# Side-chain substitutions in an antibody Fv against a Streptomyces HD/PDEase domain protein

A helical surface that mixes charged, polar and aliphatic side chains poses a problem of balance: a binder must cover the nonpolar patches without stranding the polar groups beside them. The target here, an HD/PDEase domain-containing protein from Streptomyces, offers such a surface to an antibody Fv. All structures and effects on binding come from computation, and none from measurement.

Target sequence: MTSTPTLTDELGFKDWPEPERARGRLAATLATTIYAGHVRDQGSPYINHPVRVVTVLKNELNVTDPELLILGLLHDSLEISPAAERLIASNLGPALTQRLRSMTPDHRLEQRPRQPWDSDVWHNKIRCLGPEELLVRLADRIDNLRDLRHSPDPARRARFLDGLTNTYLPLAEESRDVSASLRAAYEVLHTEYRQQAEAGR

Starting Fv: VH: EVQLVQSGAEVKKPGESLKISCKGSGYSFEIHWIGWVRQMPGKGLEWMGIIHPYNSDTRYSPSFQGQVTISADKSISTAYLQWSSLKASDTAMYYCARASMRYGEITFNIWGQGTMVTVSS VL: DIQMTQSPSTLSASVGDRVTITCRASQSISDLLAWYQQRPGKAPKLLIYKASSLQSGVPSRFSGSGSGTEFTLTISSLQPDDFATYYCQHGDQSKKSVTFGQGTKVEIK

Modelled complex:
């Protein structure tokens, strides 16, 4: 047997009691399958992003709930592969796919080209998220904003910062007293935003 | 403490220009939309428009489009309402307010103290 | 354009009275409705958002109800500080549009 760490080992899902541990193994298998062959802007494997999002949730936002960490791991799954919805529902239940749909842009779920109005539709959908789904989206923004430090594309940076300041940062600030995790999410995201805004002069 | 502090009362003549200000403190000014609301003497509240200070994205009420200019300077945490040529009918109280957009609505949860503008011959 | 119509325009009431103010939208606005209180010489204050949600720090004698086109603000037992003008307001984040009702003045009887 190889000594190479598994995804569940890297994520700390092996430390969960049953039945959560088995559910975590299944989620990790699905994530590996669904994200396989997809890459980030710099060419790295796509799955590295959801793994970092789980790490942010655990280590910086103090999330211990297995279901919320699984939601973080799979948060891009329907965006990457809308056909995976039935696979996730069959293995992890339809409640999880309902939450994933609430966190996925409509044009991706509908498998159609993005239209000019889809940005406003997406941002409104985000503004309607419950606290746990919002927490996952904020962890996602933290990871993407950190990843942006390494991107030389000024237009991508400008579009990202526009969405961050128009939608995510005000939501995070307004929601920060709802839970300790949401307060941490606001503080981490706002600190990263300020550091990047200063760097951009 | 989150505050919006407006510039002082103005007494003007028809045809003069005016720019009034709204300074935010105690929060991250540029990430929140700021609205302007007019209240004519003895009348109700009228929304004039909103601005996002980060990128100056500005939306006007149809009734005020082309009548006023809304602007912001995020470097000094200040929003502005401006007339190029005042009319007597511009006599009113003017409020700035910070918008909340949670749950798909627009509400104004923090208000400035108001700026009274009087325009008379 | 969505129009907001309040009724009554003015009402007279005594301390302890139950007060009801209505707001009608010209088309369905779901629950995207807020209520404000404005005391004489003061800036407006948010009371109710999402038709029925009480803003932090607002006394529990204030309540809101309704959805679609008809909405109600209720003050269960009027207090001296409640003599003020009340406004309903529709705001739609996706359209970036805001409309206030014309106001309802609550006066001492």
């Amino acid at each position: 047997m190889t000594s190479t760490p598994t995804l569940t080992d890297e994520l700390g899902f092996k430390d969960w009691p049953e039945p959560e541990r088995a559910r975590g193994r299944l989620a990790a298998t699905l994530a590996t399958t669904i994200y396989a062959g997809h890459v980030r802007d710099q060419g790295s494997p796509y799955i590295n992003h959801p793994v970092r999002v789980v790490t942010v949730l655990k280590n910086e936002l103090n999330v211990t709930d297995p279901e919320l960490l699984i939601l973080g791991l799979l948060h891009d799954s329907l965006e990457i592969s809308p056909a995976a919805e039935r696979l996730i529902a069959s293995n992890l239940g339809p409640a999880l796919t309902q939450r994933l749909r609430s966190m996925t842009p409509d044009h991706r779920l509908e498998q159609r080209p993005r239209q000019p109005w889809d940005s406003d539709v997406w941002h409104n959908k985000i503004r309607c998220l419950g606290p746990e789904e919002l927490l996952v989206r904020l962890a996602d923004r933290i990871d993407n904003l950190r990843d942006l430090r390494h991107s030389p594309d000024p237009a991508r940076r400008a579009r990202f910062l526009d969405g961050l300041t128009n939608t995510y940062l005000p939501l995070a600030e307004e929601s920060r007293d709802v839970s300790a995790s949401l307060r941490a999410a606001y503080e981490v995201l706002h600190t990263e935003y300020r550091q990047q805004a200063e760097a951009g002069r | 403490e989150v505050q919006l502090v407006q510039s002082g009362a103005e007494v003007k003549k028809p045809g003069e220009s005016l720019k009034i200000s709204c300074k935010g403190s105690g929060y991250s000014f540029e990430i929140h939309w700021i609205g302007w609301v007019r209240q004519m003497p003895g009348k109700g509240l009228e929304w004039m428009g909103i601005i996002h200070p980060y990128n100056s994205d500005t939306r006007y009420s149809p009734s005020f489009q082309g009548q006023v200019t809304i602007s912001a300077d995020k470097s000094i945490s200040t929003a502005y309402l401006q007339w190029s040529s005042l009319k007597a009918s511009d006599t009113a109280m003017y409020y700035c307010a910070r918008a909340s957009m949670r749950y798909g609505e627009i509400t104004f949860n923090i208000w400035g103290q108001g700026t009274m503008v009087t325009v008379s011959s | 354009d969505i129009q907001m119509t309040q009724s009554p325009s003015t009402l007279s009431a005594s301390v302890g009275d139950r007060v009801t103010i209505t707001c009608r939208a010209s088309q369905s606005i779901s629950d995207l409705l807020a209520w404000y209180q404005q005391r004489p010489g003061k800036a407006p204050k948010l009371l109710i958002y999402k038709a029925s949600s009480l803003q932090s720090g607002v006394p529990s004698r204030f309540s809101g109800s309704g959805s679609g086109t008809e909405f109600t603000l209720t003050i269960s037992s009027l207090q001296p500080d409640d003599f003020a003008t009340y406004y309903c307001q529709h705001g739609d984040q996706s359209k970036k549009s805001v409309t206030f009702g014309q106001g309802t003045k609550v006066e001492i009887k």

Residues are numbered sequentially along each chain, not by an antibody scheme, and the binder's are labelled heavy or light. Each round modifies the reference, meaning the best design so far, and is compared with it.

## 1. Heavy S28N, I31M and H32P

All three substitutions fall in CDR-H1. Heavy S28 hydrogen-bonds to target H190, heavy I31 lies against target T165, L169 and P170, and heavy H32 rests on target P170 and E173, hydrogen-bonding to the latter.

Computed binding goes down sharply, and no reliable pose emerges. Proline removes a hydrogen-bonding side chain and constrains the backbone, a plausible cause, although the three effects cannot be separated.

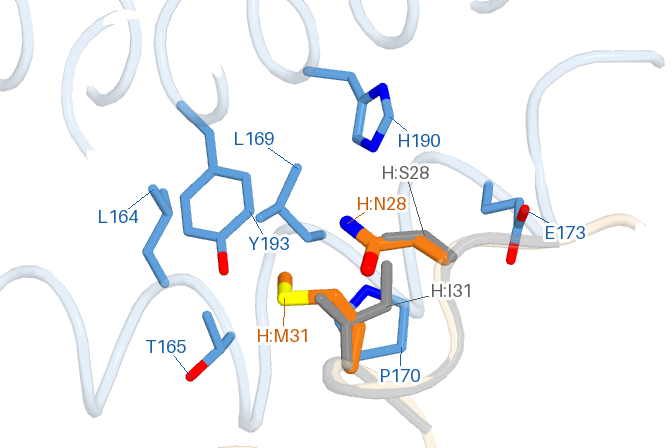
Heavy I31M and S28N are overlaid on the earlier pose near target T165, L169, P170 and H190, with old side chains gray, new ones orange and target residues blue. Only one of the repeated predictions is pictured each time, with dashes for its possible hydrogen bonds; the text follows the consensus of the predictions, so the two can differ.

## 2. Heavy N109D and light S97T

Heavy N109 in CDR-H3 and light S97 in CDR-L3 make no persistent contact with the target.

The variant underperforms in silico. Neither new residue reaches the target, but heavy R98 loses its salt bridge to target E173, and heavy R102 its hydrogen bond to the target L129 backbone. The effect is presumably indirect, perhaps through the shape of CDR-H3.

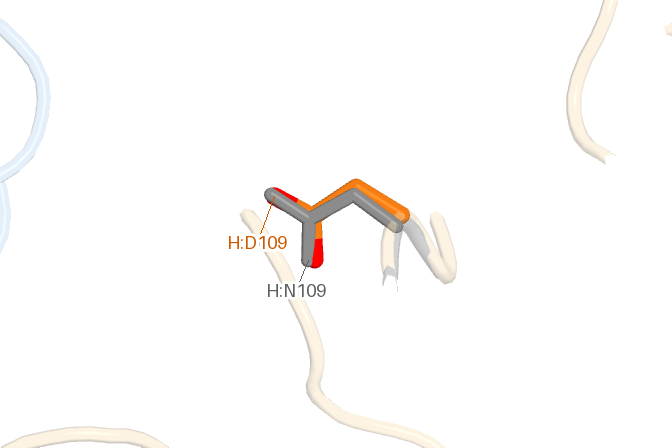
Heavy N109D is shown, with no target residue near enough to draw.

## 3. Heavy S100N

Heavy S100, in CDR-H3, hydrogen-bonds through its hydroxyl to target E174.

Predicted affinity is far lower with asparagine, and the complex cannot be modelled with confidence. An amide can also donate a hydrogen bond, so its extra bulk or different geometry is the likelier obstacle.

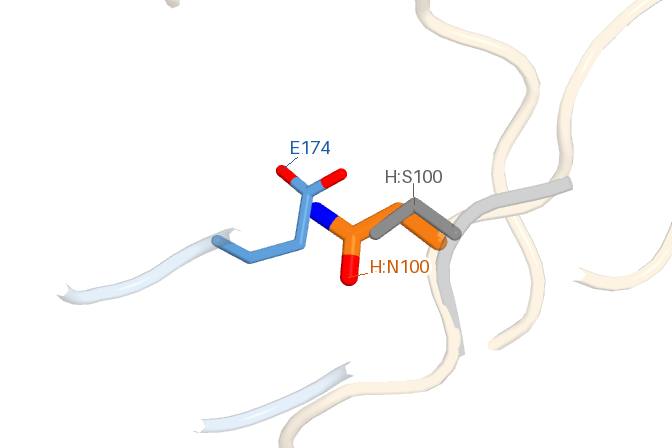
Heavy S100N is shown beside target E174.

## 4. Heavy H32F, R98Y and Y103W

Heavy H32 touches target P170 and hydrogen-bonds to target E173, which also pairs with heavy R98. Heavy Y103 makes a backbone-to-backbone hydrogen bond with target R127.

The combination is predicted to diminish binding greatly and gives no dependable pose. Exchanging two partners of one carboxylate for uncharged rings may leave it poorly compensated, though the larger tryptophan could also contribute.

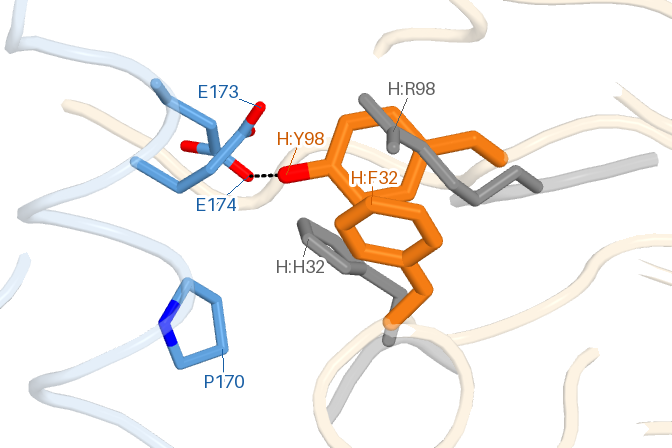
Heavy H32F and R98Y are shown with target P170, E173 and E174.

## 5. Heavy H52Y

In CDR-H2, heavy H52 hydrogen-bonds to the backbone of target T165 and sits against target T165 and N166.

Computed binding goes up, and the variant becomes the reference. Tyrosine keeps the backbone hydrogen bond but not the packing. Heavy S28 gains a hydrogen bond to target E173 and heavy Y54 one to target D162, while other contacts lapse, including the heavy R98 salt bridge. The benefit may come from this resettling of the interface.

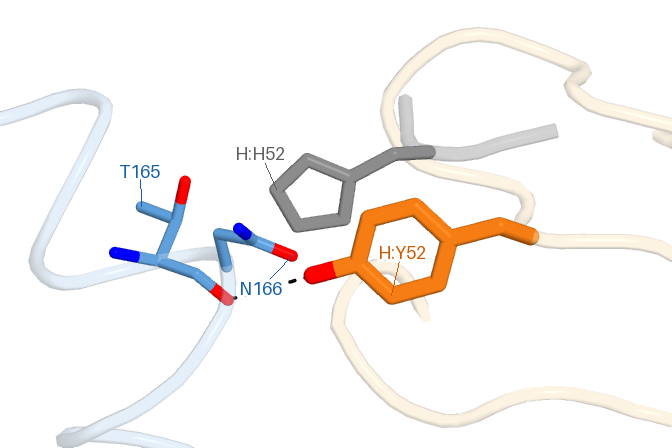
Heavy H52Y is shown with target T165 and N166.

## 6. Heavy I31V and Y52H, light Q93D

Heavy I31 covers target T165, L169 and P170, and heavy Y52 bonds to the target T165 backbone. Light Q93, in CDR-L3, now hydrogen-bonds to target N124.

This variant outperforms the reference in silico and replaces it. Valine covers the same patch with one carbon fewer, and the restored histidine again packs against target T165 and N166. Light D93 forms a salt bridge with target R127, and heavy R98 forms one with target E174. Better charge pairing may help, but no single substitution can be credited.

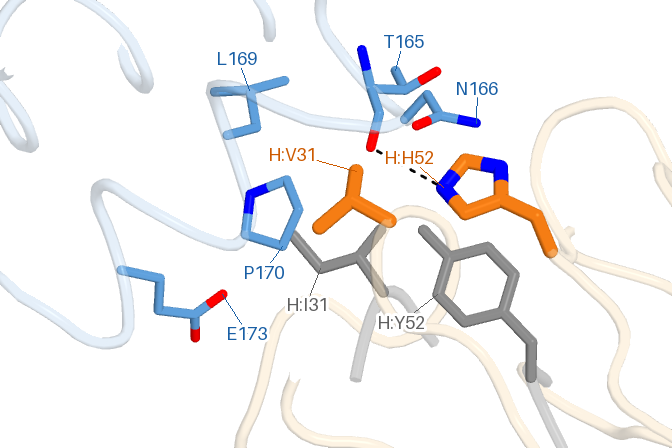
Heavy I31V and Y52H are shown with target T165, N166, L169, P170 and E173.

## 7. Heavy Y27W and Y54L

Heavy Y27 in CDR-H1 only grazes target E173, whereas heavy Y54 in CDR-H2 spreads across target L161, D162, T165 and Y193.

Predicted affinity is much lower, with no trustworthy pose. Leucine lacks the broad face and hydroxyl that suit this partly polar patch, and tryptophan may disturb CDR-H1. Either could be responsible.

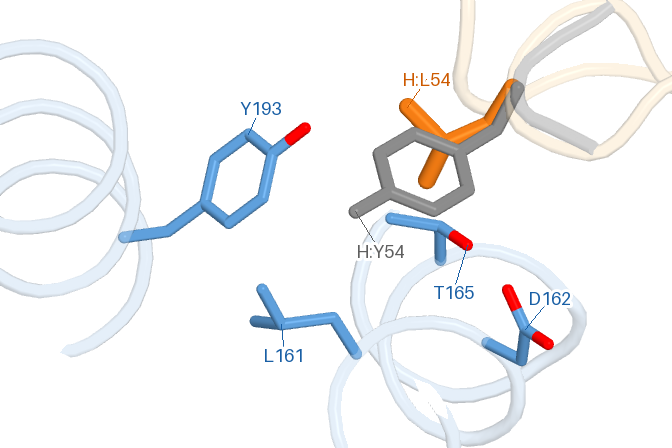
Heavy Y54L is overlaid on the earlier pose near target L161, D162, T165 and Y193.

## 8. Heavy E30Y and R98H, light D93N

Heavy E30 hydrogen-bonds to target Y193. Heavy R98 and light D93 form salt bridges with target E174 and R127, respectively.

Computed binding drops steeply, and the Fv's placement becomes uncertain. Three charged side chains give way to largely neutral ones, which may weaken electrostatic complementarity, but without a pose the cause remains open.

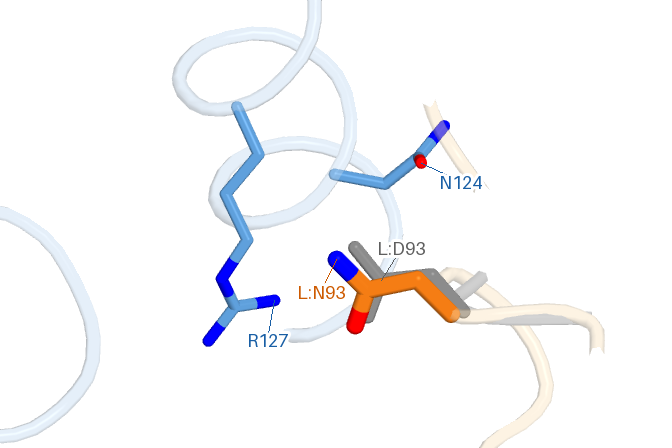
Light D93N is overlaid on the earlier pose near target N124 and R127.

## 9. Heavy H32L

Heavy H32 lies against target P170 and E174 and hydrogen-bonds to target E173.

Leucine is predicted to diminish binding. It touches all three residues but cannot hydrogen-bond, and heavy V31 and H52 both lose their packing on target T165. A purely nonpolar side chain appears poorly suited to a position flanked by two carboxylates.

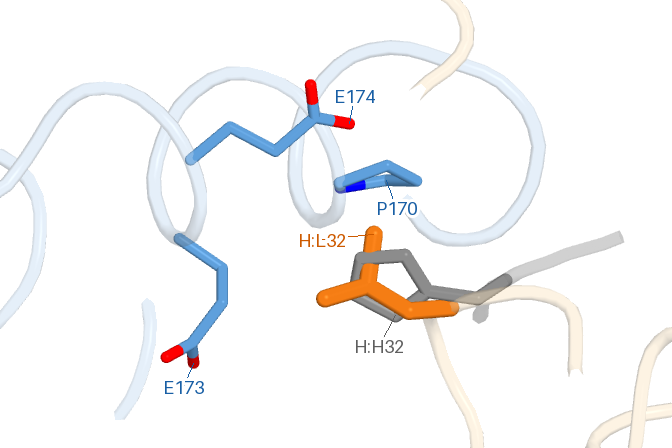
Heavy H32L is shown with target P170, E173 and E174.

## 10. Heavy M101Y

Heavy M101, in CDR-H3, rests against target R127.

With tyrosine, predicted affinity is lower. The ring still contacts R127, but neighbouring heavy R102 loses its hydrogen bonds to the backbone of target R127 and L129, and the heavy R98 salt bridge disappears. Flexible methionine probably fits here with less disturbance to the loop.

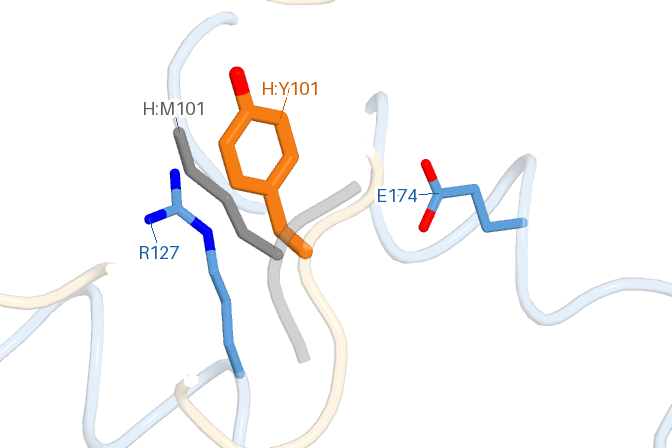
Heavy M101Y is shown with target R127 and E174.

## 11. Heavy S100A

This substitution removes the hydroxyl with which heavy S100 hydrogen-bonds to target E174.

Computed binding is essentially unchanged, and the reference is retained. Alanine makes no lasting target contact, and the heavy R98 salt bridge is also lost. Taken with round 3, this suggests that small size matters more at heavy position 100 than the hydrogen bond does.

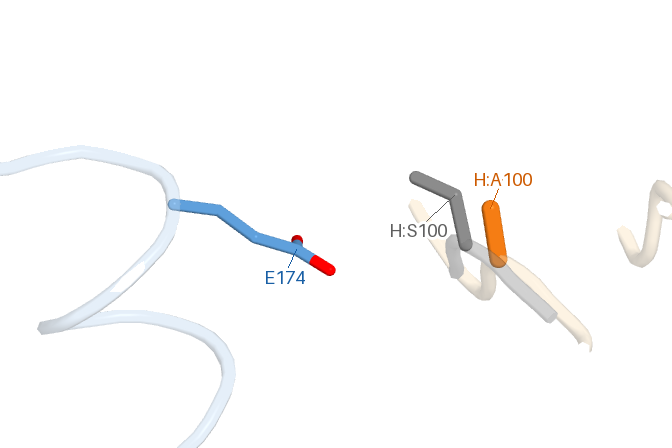
Heavy S100A is shown beside target E174.

## 12. Heavy Y27R and R59Y

Heavy Y27 is in marginal contact with target E173, and heavy R59 in CDR-H2 forms a salt bridge with target D120.

The pair underperforms in silico by a wide margin. The Fv adopts a different pose, in which heavy R27 pairs with target E133 and heavy Y59 has no stable partner. Moving a positive charge between loops may favor this arrangement, and the new salt bridge evidently does not offset what is lost.

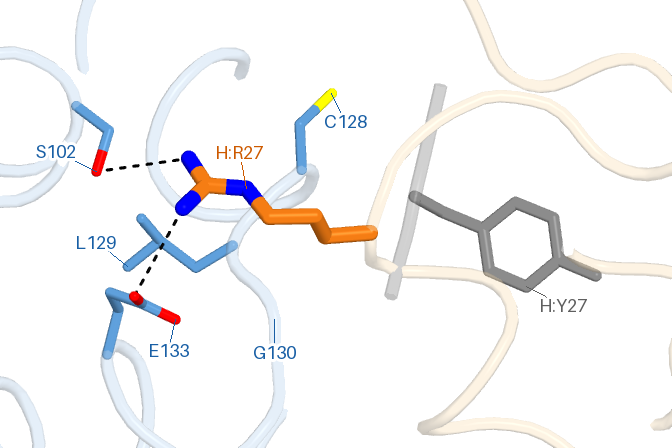
Heavy Y27R is shown near target C128, L129, G130 and E133, with the old binder overlaid on the new pose.

## 13. Heavy W33T and light D93S

Heavy W33, in CDR-H1, merely brushes target R127 and N166. Light D93 lies against target N124 and R127, forming a salt bridge with the arginine.

The two substitutions are predicted to boost binding, and both enter the reference. Heavy T33 has no regular target contact, while light S93 hydrogen-bonds to target N124. The salt bridges from light position 93 and heavy R98 are both gone, so neither appears essential. Removing a bulky, little-used ring may ease the fit, but the contacts do not explain the gain.

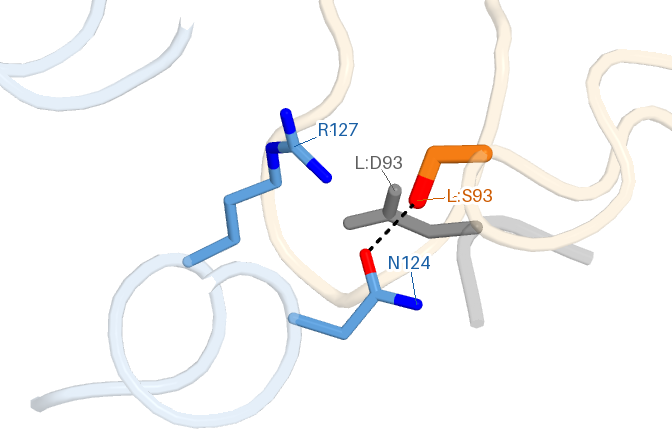
Light D93S is shown with target N124 and R127.

## 14. Heavy E30P, A99V and Y103Q

Heavy E30 and A99 make only glancing contact with target Y193 and E174, respectively. Heavy Y103 bonds through its backbone to that of target R127.

Predicted affinity falls far below that of the reference. All three contacts persist, but heavy S28 loses its hydrogen bonds to target E173, and heavy H32 its packing on target E174. Proline may reshape CDR-H1, although the other substitutions cannot be excluded.

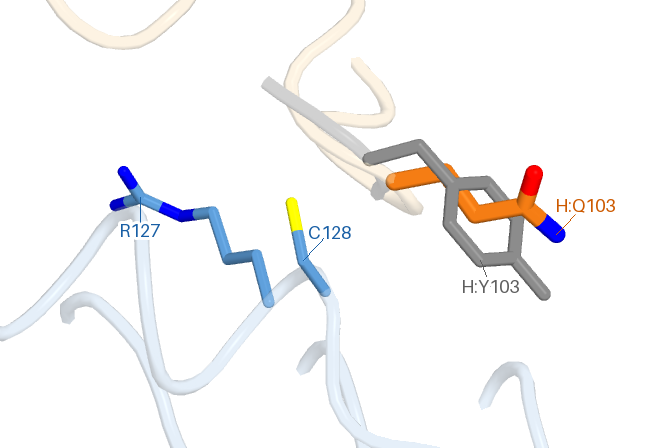
Heavy Y103Q is shown with target R127 and C128.

## 15. Heavy V31I, H32R and H52T

Heavy V31 covers target T165, L169 and P170, and heavy H32 contacts target P170, E173 and E174. Heavy H52 bonds to the target T165 backbone and touches target N166.

Computed binding goes down substantially. Heavy R32 forms salt bridges with both glutamates, but heavy I31 slips off target T165, heavy T52 makes no lasting contact, and heavy S28 releases target E173. The added charge pairs apparently cannot compensate, and threonine is probably too short to replace histidine.

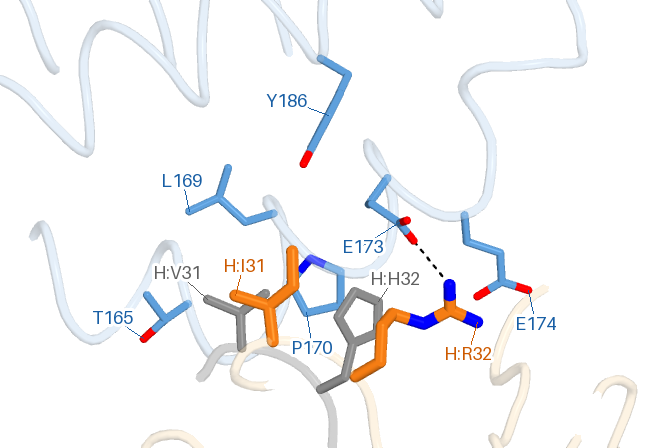
Heavy V31I and H32R are shown with target T165, L169, P170, E173 and E174.

## 16. Heavy Y54M, S100N and R102H

Heavy Y54 rests on target T165, heavy S100 hydrogen-bonds to target E174, and heavy R102 lies against target L171.

The variant strongly underperforms in silico. The pose shifts, bringing heavy M54 onto target L169, H190 and Y193 and taking heavy V31 off its patch. Heavy H102 keeps target L171 and bonds to E174, while heavy N100 has no consistent partner. Asparagine was damaging alone in round 3 and plausibly contributes again.

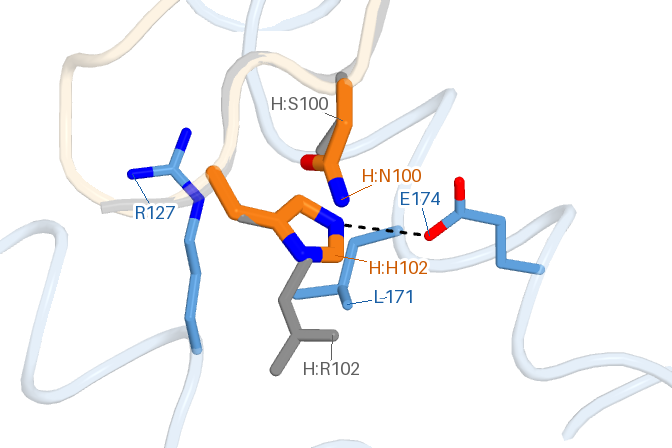
Heavy R102H and S100N are shown near target R127, L171 and E174, with the old binder overlaid on the new pose.

## 17. Heavy E30W and Y54L

Heavy E30 is at the edge of contact with target Y193, and heavy Y54 lies on target T165.

Predicted affinity is lower, and the reference stands. In a different pose, heavy W30 bonds to the target L129 backbone and nestles among residues including target P131, L134, V178 and L182, while heavy L54 touches target P131 and V178. The hydrophobic pair may draw the Fv toward another nonpolar patch that gives a poorer overall fit.

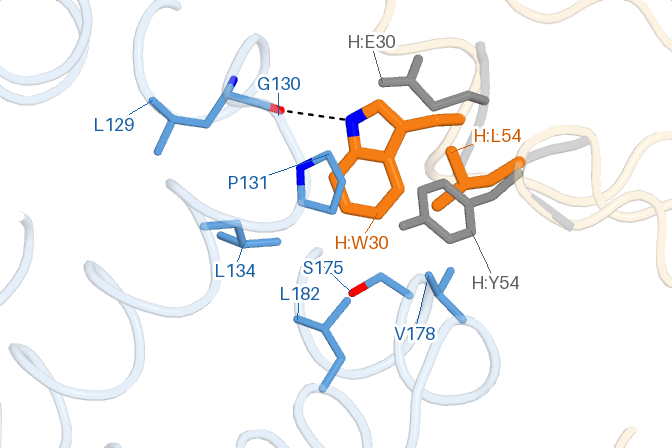
Heavy E30W and Y54L are shown near target L129, P131, L134, V178 and L182, with the old binder overlaid on the new pose.

## The final design and what the target favors

The best design comes from round 13 and differs from the start by heavy I31V, heavy W33T and light Q93S. Its predicted affinity is far higher than that of the starting Fv, and its interface is modelled with confidence.

Final Fv: VH: EVQLVQSGAEVKKPGESLKISCKGSGYSFEVHTIGWVRQMPGKGLEWMGIIHPYNSDTRYSPSFQGQVTISADKSISTAYLQWSSLKASDTAMYYCARASMRYGEITFNIWGQGTMVTVSS VL: DIQMTQSPSTLSASVGDRVTITCRASQSISDLLAWYQQRPGKAPKLLIYKASSLQSGVPSRFSGSGSGTEFTLTISSLQPDDFATYYCQHGDSSKKSVTFGQGTKVEIK

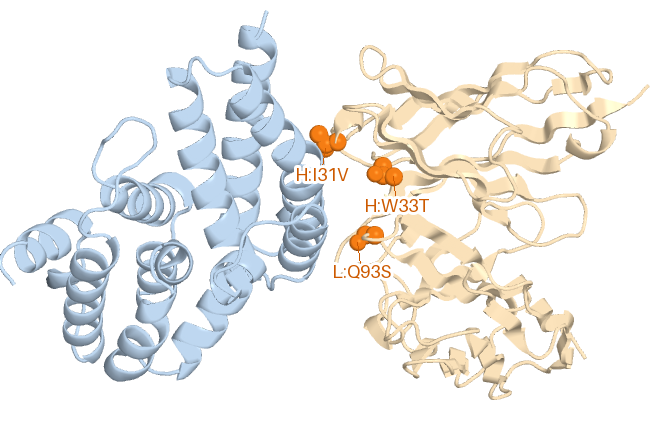
The final complex is shown with the target pale blue, the binder pale orange and side chains that differ from the start as orange spheres.

The predictions favor an interface carried mainly by the heavy chain. A compact aliphatic residue at heavy 31 covers target T165, L169 and P170, while heavy S28 and H32 supply hydrogen bonds to target E173. Heavy 52 suits a ring able to bond to the target T165 backbone, either histidine or tyrosine. Tyrosine is the supported choice at heavy 54, although its replacements were never tested alone.

In CDR-H3, the models favor a small residue at heavy 100 and flexible methionine at heavy 101 against target R127. Heavy R102 covers target L171, and the backbone of heavy Y103 bonds to target R127. Serine at light 93, facing target N124, works together with threonine at heavy 33.

The predictions argue against leucine at heavy 32, asparagine at heavy 100 and tyrosine at heavy 101. Less directly, they disfavor proline or added bulk in CDR-H1, and new salt bridges or hydrophobic contacts gained at the expense of the fit along target T165 to E174.